# Design review of a minibinder against an Actinomycetes DUF732 protein

The target is a DUF732 domain-containing protein from Actinomycetes.

Target sequence, possibly one domain of the protein: MNMVKLFLAAIWATTLIGMAGVARADDDPRDAAFLQALQEVGITYPSADRVIASGKAVCSYMAGGHSPNATVQMVAEENPELSPDQALQFVDLARGAYCPLPPMGGGGGG

Starting binder sequence: SPALLEFLMEIFTEFTTARSRAIAEVRREFPNGGKEADEKIAIINSQLNFAIRVYGKLVIKELEKAAANA

Co-folded model of the target and the binder:
Amino acid sequence: MNMVKLFLAAIWATTLIGMAGVARADDDPRDAAFLQALQEVGITYPSADRVIASGKAVCSYMAGGHSPNATVQMVAEENPELSPDQALQFVDLARGAYCPLPPMGGGGGG
Amino acid sequence: SPALLEFLMEIFTEFTTARSRAIAEVRREFPNGGKEADEKIAIINSQLNFAIRVYGKLVIKELEKAAANA
Repeated sequence: MNMVKLFLAAIWATTLIGMAGVARADDDPRDAAFLQALQEVGITYPSADRVIASGKAVCSYMAGGHSPNATVQMVAEENPELSPDQALQFVDLARGAYCPLPPMGGGGGG
Repeated sequence: SPALLEFLMEIFTEFTTARSRAIAEVRREFPNGGKEADEKIAIINSQLNFAIRVYGKLVIKELEKAAANA
């Protein structure tokens, strides 16, 4: 079993449970911006806390060396209820809310 | 809320700045333009324009809410 995939699957599952006790300005308006962006494009989610944790996990996955396209595929595989376009939209919006935006020259590897 | 609007504008500005800087870098690399430069610019736009459109729309919606509450 690939440790990276197990880790990311655990992030999706454990974000339901493991976010307790890390409350430091976590009522970040970026969380509100992300949720409104998802609502704007019609992406529904089971709970705000879970989808916020999932959006932040996008950044962790990409920091582990995965390309934007690989990240979209991972999101689509873990969330079969999302259409392919919705998985792409989710990643793009999560990057805006939570990830540092690289220069486009830095993203040329994808 | 004023804090939400501020962060939406920050996100929007970061995306538009990233797009502008990336395009400027391509034009510096390809000062005469050409097909390769056009293709790189199209990729930059395809990667960034969706998020710019969504977050820009949310900025406008927050401004409209503020005006309606005035």

All structures and binding outcomes here are computational predictions, and none has been measured.

## Helix 2 and its partners on the target

The first candidate carries I43→Y, in the binder's second helix, where isoleucine has no consistent contact with the target. With this substitution included, the binder is predicted to track the starting design closely. The longer tyrosine reaches M104 in a target loop, but the added contact brings no evident benefit in this sequence. The starting design remains the best design so far.

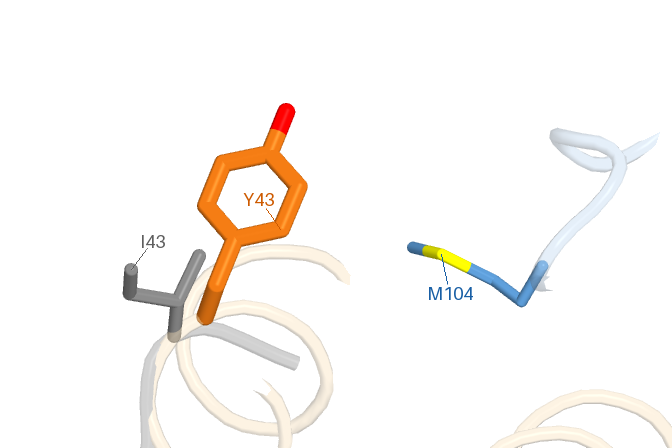
Binder I43→Y beside target M104, with the old side chain in gray, the new one in orange and target residues in blue. Each close-up shows one of several predicted models, with close polar atoms joined by dashes; some don't hold up in repeat predictions, and the text doesn't count them.

K57→R changes a helix 2 lysine that lies against target E40 and forms a salt bridge with it. The prediction reads as a neutral change, and lysine stays. Arginine keeps both the packing and the salt bridge, which suggests that either long, positively charged side chain can serve this glutamate.

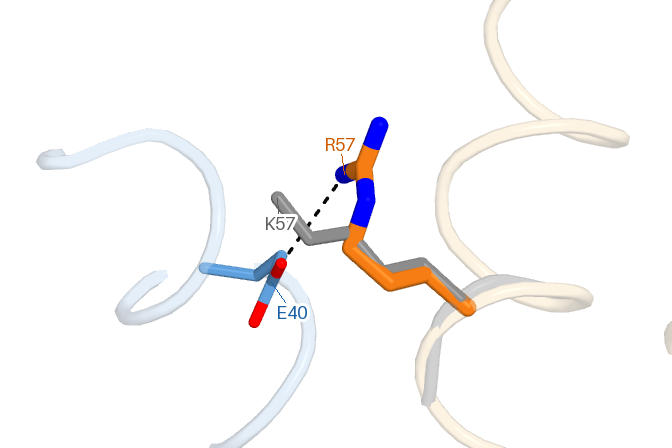
Binder K57→R with target E40.

F50→L replaces a helix 2 phenylalanine whose ring rests among target V41, Q89, D92 and L93. Compared with the best design so far, it produces looser predicted binding and is set aside. Leucine retains only Q89. Elsewhere, binder V54 loses target V41, and binder F15 shifts from target L101 to P102. Leucine is still hydrophobic, but it probably lacks the breadth to span this patch, and the neighboring contacts seem to shift as a result.

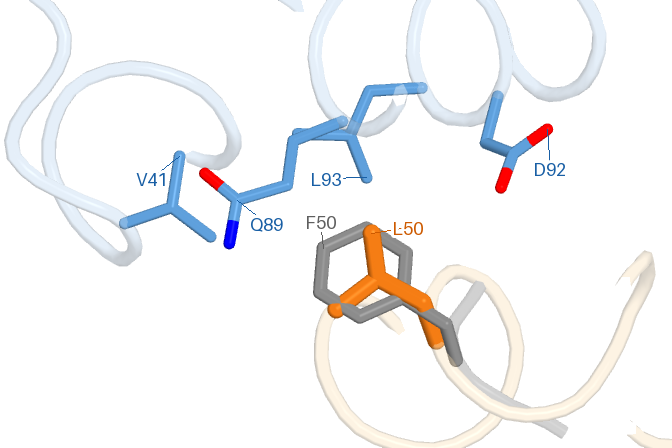
Binder F50→L among target V41, Q89, D92 and L93.

Farther along helix 2, L58→E alters a leucine that sits against target Q36 and A37. Adding this substitution should make binding much weaker, so leucine is retained. The candidate cannot be placed reliably on the target, which leaves its contacts unknown. A plausible explanation is that glutamate puts a poorly solvated charge against the target's A37 methyl group, close to the like charge of target E40.

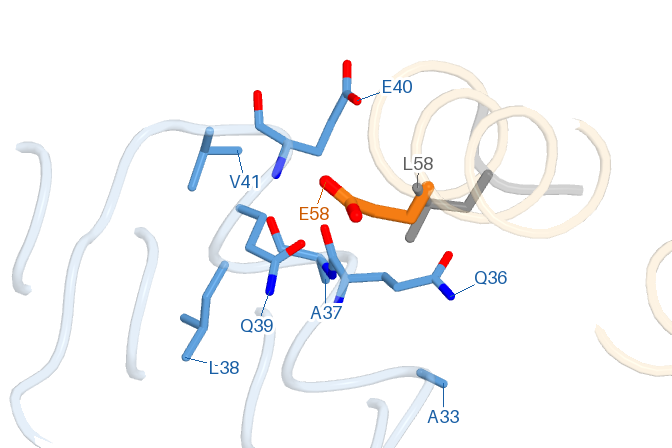
Binder L58→E laid onto the earlier design's pose, with target Q36, A37, E40 and their neighbors.

Q47→L concerns a helix 2 glutamine that only grazes target M104. In this mutant, predicted binding is greatly diminished, and the substitution is dropped. No dependable bound arrangement emerges. So faint an original contact does not explain so large a loss, though the glutamine amide may have a polar role that leucine cannot fill.

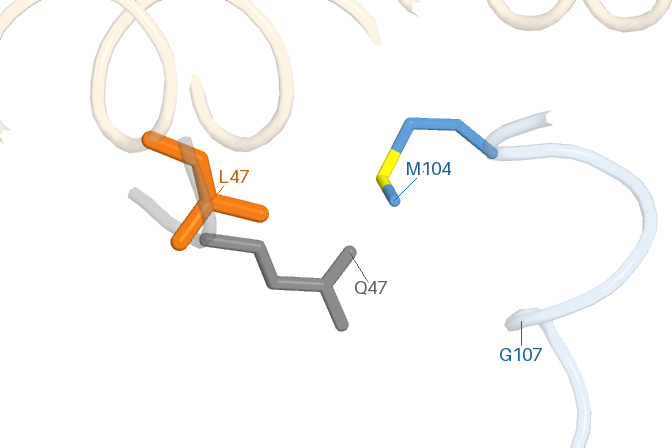
Binder Q47→L laid onto the earlier design's pose, near target M104 and G107.

## The contact face of helix 1

A18→I enlarges a helix 1 alanine that lies just within reach of target P102. With isoleucine here, the binder is expected to stay level with the best design so far, and alanine is kept. The new side chain settles against target L101. There appears to be room beside this loop, but little reward for filling it.

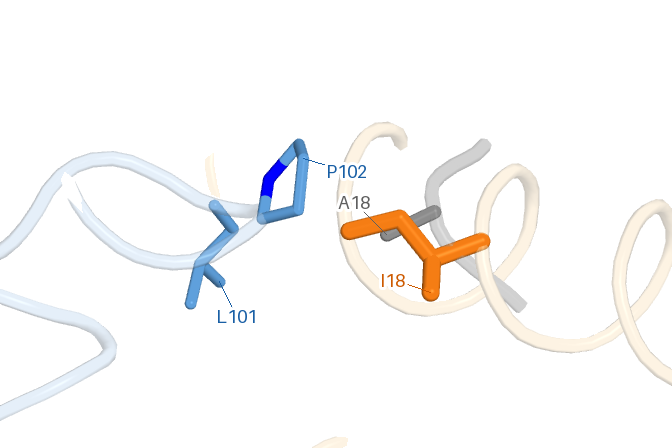
Binder A18→I with target L101 and P102.

L8→I exchanges a helix 1 leucine, which contacts target A33, for its isomer. The computed verdict is a far worse binder, so leucine stays. The modelling gives no trustworthy placement from which to read new contacts. Because size and hydrophobicity hardly change, shape is the likely cause: isoleucine branches next to the backbone, suits a helix somewhat less well and may fit poorly against the target's alanine.

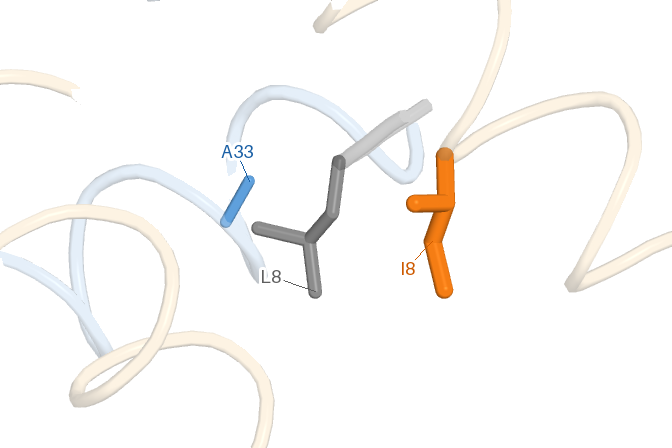
Binder L8→I laid onto the earlier design's pose, opposite target A33.

F7→A removes the ring from a helix 1 residue that leans on target P29 and R30. Set against the best design so far, this candidate gives tighter predicted binding. Alanine still touches P29 and R30, and binder I11 now reaches target A97. The ring may have been holding the helix slightly off the surface, whereas a methyl group lets it settle. F7→A is carried forward into the new best design so far.

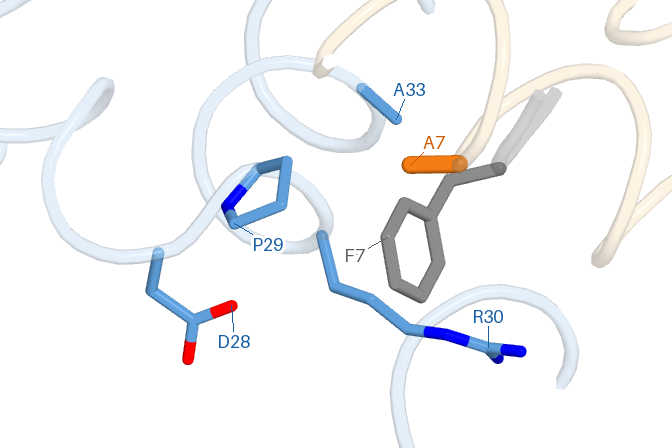
Binder F7→A with target D28, P29, R30 and A33.

## Positions around the edge of the interface

I43→Y is now tried in the binder carrying A7, where the helix 2 isoleucine again has no regular target partner. Adding it should make binding tighter, and it joins F7→A in the best design so far. Tyrosine merely brushes G110 at the end of the target chain. Binder Y55 picks up a contact with target A33, also seen in the starting design, while binder A3 loses target P29. These small shifts do not clearly explain the gain. Since the same substitution is neutral in the starting design, its effect appears to depend on the rest of the binder.

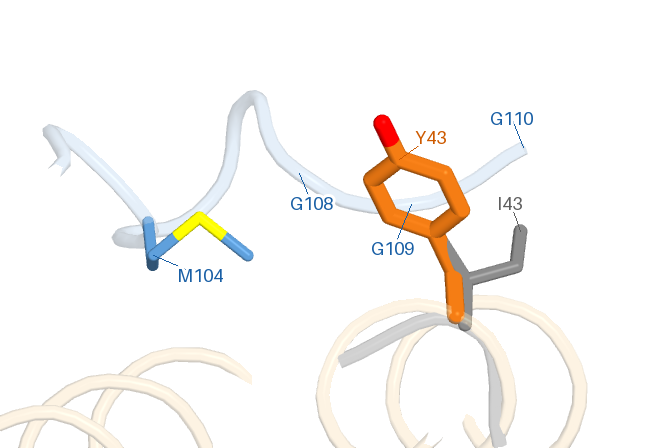
Binder I43→Y with the old binder laid onto the new pose, near target M104, G108, G109 and G110.

E29→H changes a helix 1 glutamate that makes no sustained contact with the target. The mutant's predicted binding is preserved, and glutamate stays. Histidine finds no lasting partner either, although binder L4 gains target Q36. Position 29 probably lies too far from the binding surface for this exchange to matter.

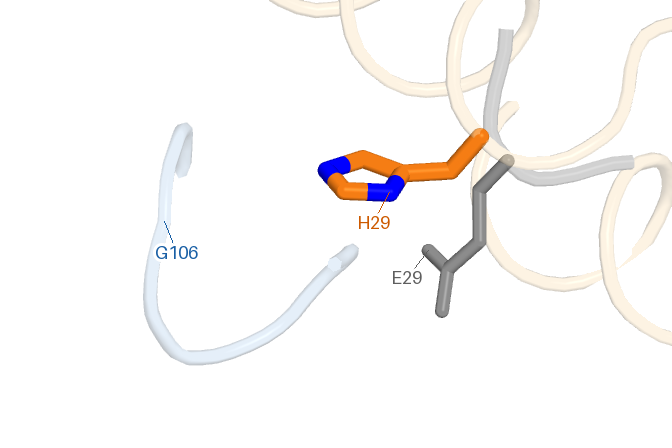
Binder E29→H with target G106.

M9→K puts a positive charge on helix 1, in place of a methionine with no persistent target contact. As long as it is included, the binder is predicted to fall far short of the best design so far, so it is not kept. Lysine does not engage the target either, and binder F50 loses target D92. The contacts do not account for the size of the drop. Methionine may support the binder's own helix packing in a way that a charged residue cannot.

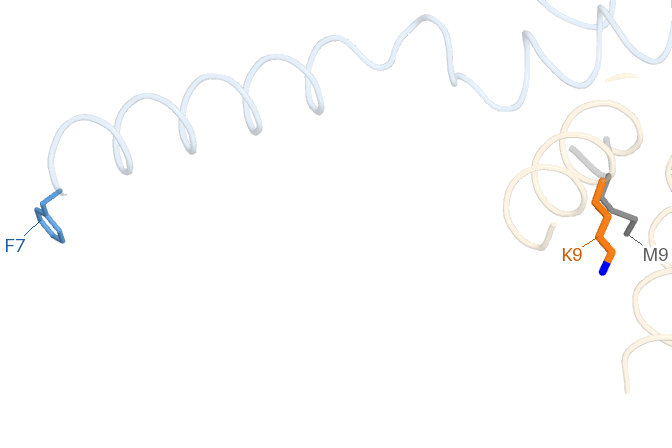
Binder M9→K with the target's F7.

## The surface around target L93 and G96

Y55→A shortens a helix 2 tyrosine that nestles against target A33, A37 and L93 and hydrogen-bonds to the L93 backbone. The prediction marks this as a much poorer binder, and tyrosine is retained. Where the candidate would sit on the target is uncertain. Alanine can supply neither the ring's packing surface nor the hydroxyl's hydrogen bond, so losing them is the likely cause, though this substitution cannot separate their contributions.

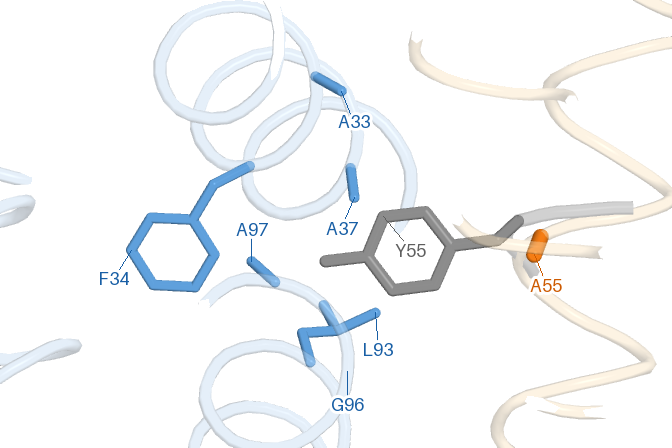
Binder Y55→A among target A33, F34, A37, L93, G96 and A97.

F15→L replaces a helix 1 phenylalanine lying across target R95, G96 and L101. Relative to the best design so far, it yields tighter computed binding, and it is carried forward to give F7→A/F15→L/I43→Y. Leucine keeps G96 and L101 but lets go of R95. Binder A3 regains target P29 and binder L4 reaches target Q36, while binder F50 loses target D92 and binder Y55 loses target A33. A smaller hydrophobic side chain may let helix 1 seat better along its length. The D92 contact also disappears with M9→K, so its loss alone is unlikely to explain that earlier result.

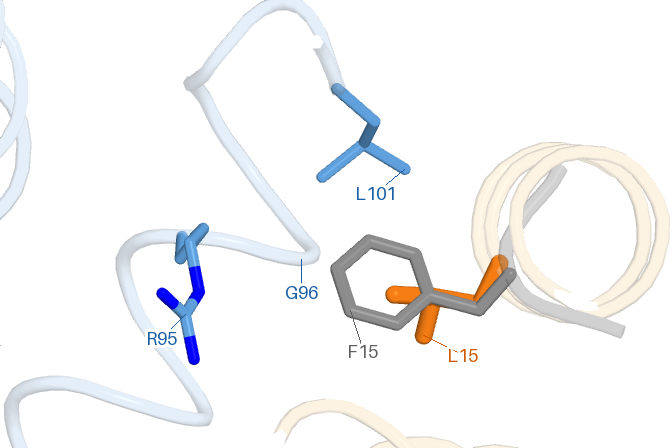
Binder F15→L with target R95, G96 and L101.

## Helix 1 near target P29 and R30

E14→D shortens a binder glutamate that forms a salt bridge with target R30. Adding this substitution should leave binding much the same, and glutamate is kept. Aspartate forms the same bridge, probably because the long, flexible arginine can accommodate a shorter partner.

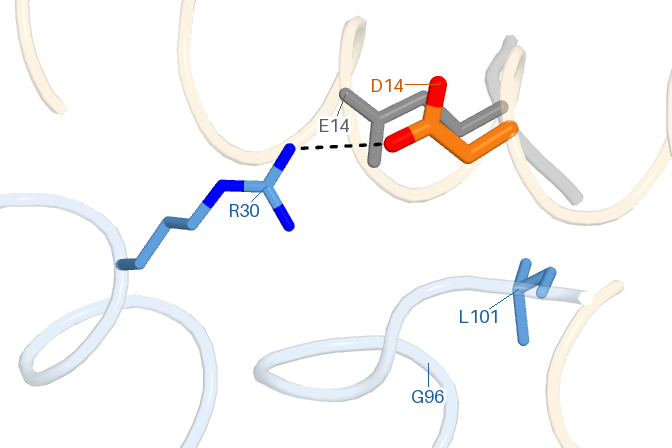
Binder E14→D with target R30, G96 and L101.

A3→E introduces a charge near the binder's N-terminus, where alanine touches target P29. Modelled binding is essentially unchanged in the mutant, so alanine remains. Glutamate also rests on P29 and makes no new salt bridge. Its carboxylate can presumably stay in water at this end of the helix.

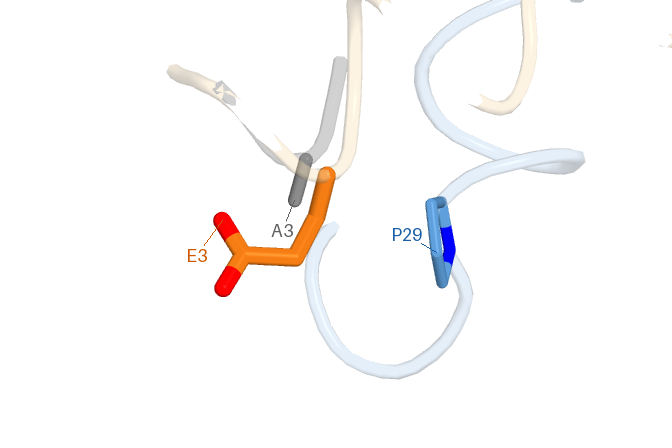
Binder A3→E beside target P29.

L4→M alters the neighboring binder leucine, which covers target A32, A33 and Q36. With methionine in place, the binder is predicted to roughly match the best design so far, and leucine stays. Methionine holds A32 and A33 but gives up Q36, suggesting that hydrophobic cover for the alanines is enough here.

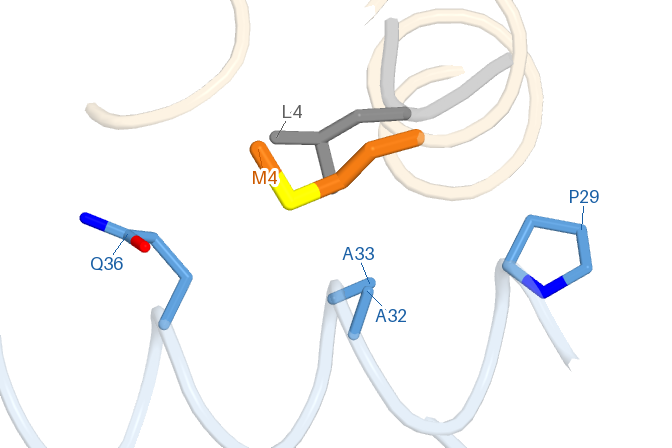
Binder L4→M with target P29, A32, A33 and Q36.

## The whole interface

The best design overall carries F7→A/F15→L/I43→Y. It is predicted to bind far better than the starting design, and its interface is modelled with confidence.

Final binder sequence: SPALLEALMEIFTELTTARSRAIAEVRREFPNGGKEADEKIAYINSQLNFAIRVYGKLVIKELEKAAANA

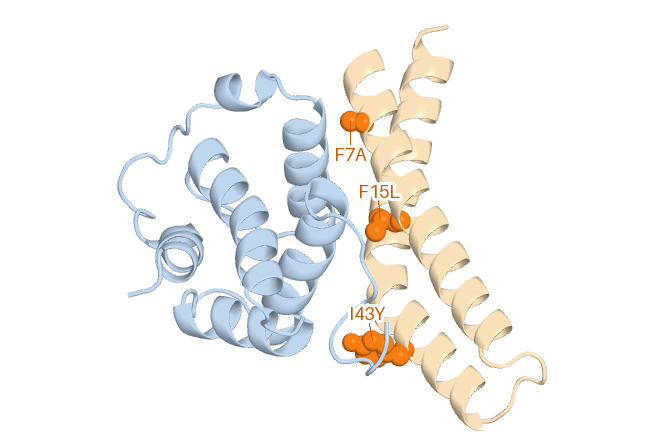
The whole final complex, with the target in pale blue, the binder in pale orange and the side chains that differ from the start as orange spheres.

The predictions favor a binder whose second helix presents large hydrophobic side chains to the target's helices. Binder F50 spans target V41, Q89 and L93, binder Y55 combines packing with a hydrogen bond to the target's L93 backbone, and binder L58 covers target Q36 and A37. Binder V54 shares this face but is untested. Glutamine is favored over leucine at binder position 47, which in the final model touches target M104 and makes a backbone hydrogen bond with target R95. Tyrosine at binder position 43 is favored once A7 is present, for reasons that remain unclear.

On helix 1, the predictions favor close fit over bulk: alanine at position 7 against target P29 and R30, leucine at 8 against target A33, and leucine at 15 against target G96 and L101. Complementary charges flank this packing, with binder E10 and E14 facing target R30, and binder K57 and K61 facing target E40. Aspartate at 14 and arginine at 57 are predicted to serve about equally well, though no candidate tests removing those charges. Binder positions 3, 4, 18 and 29 tolerate the substitutions tried without a predicted gain.

The predictions argue against shrinking the binder's F50 or Y55, placing an acid at 58, or making Q47→L or L8→I. They also argue against lysine at position 9, even though the methionine there has no regular contact with the target.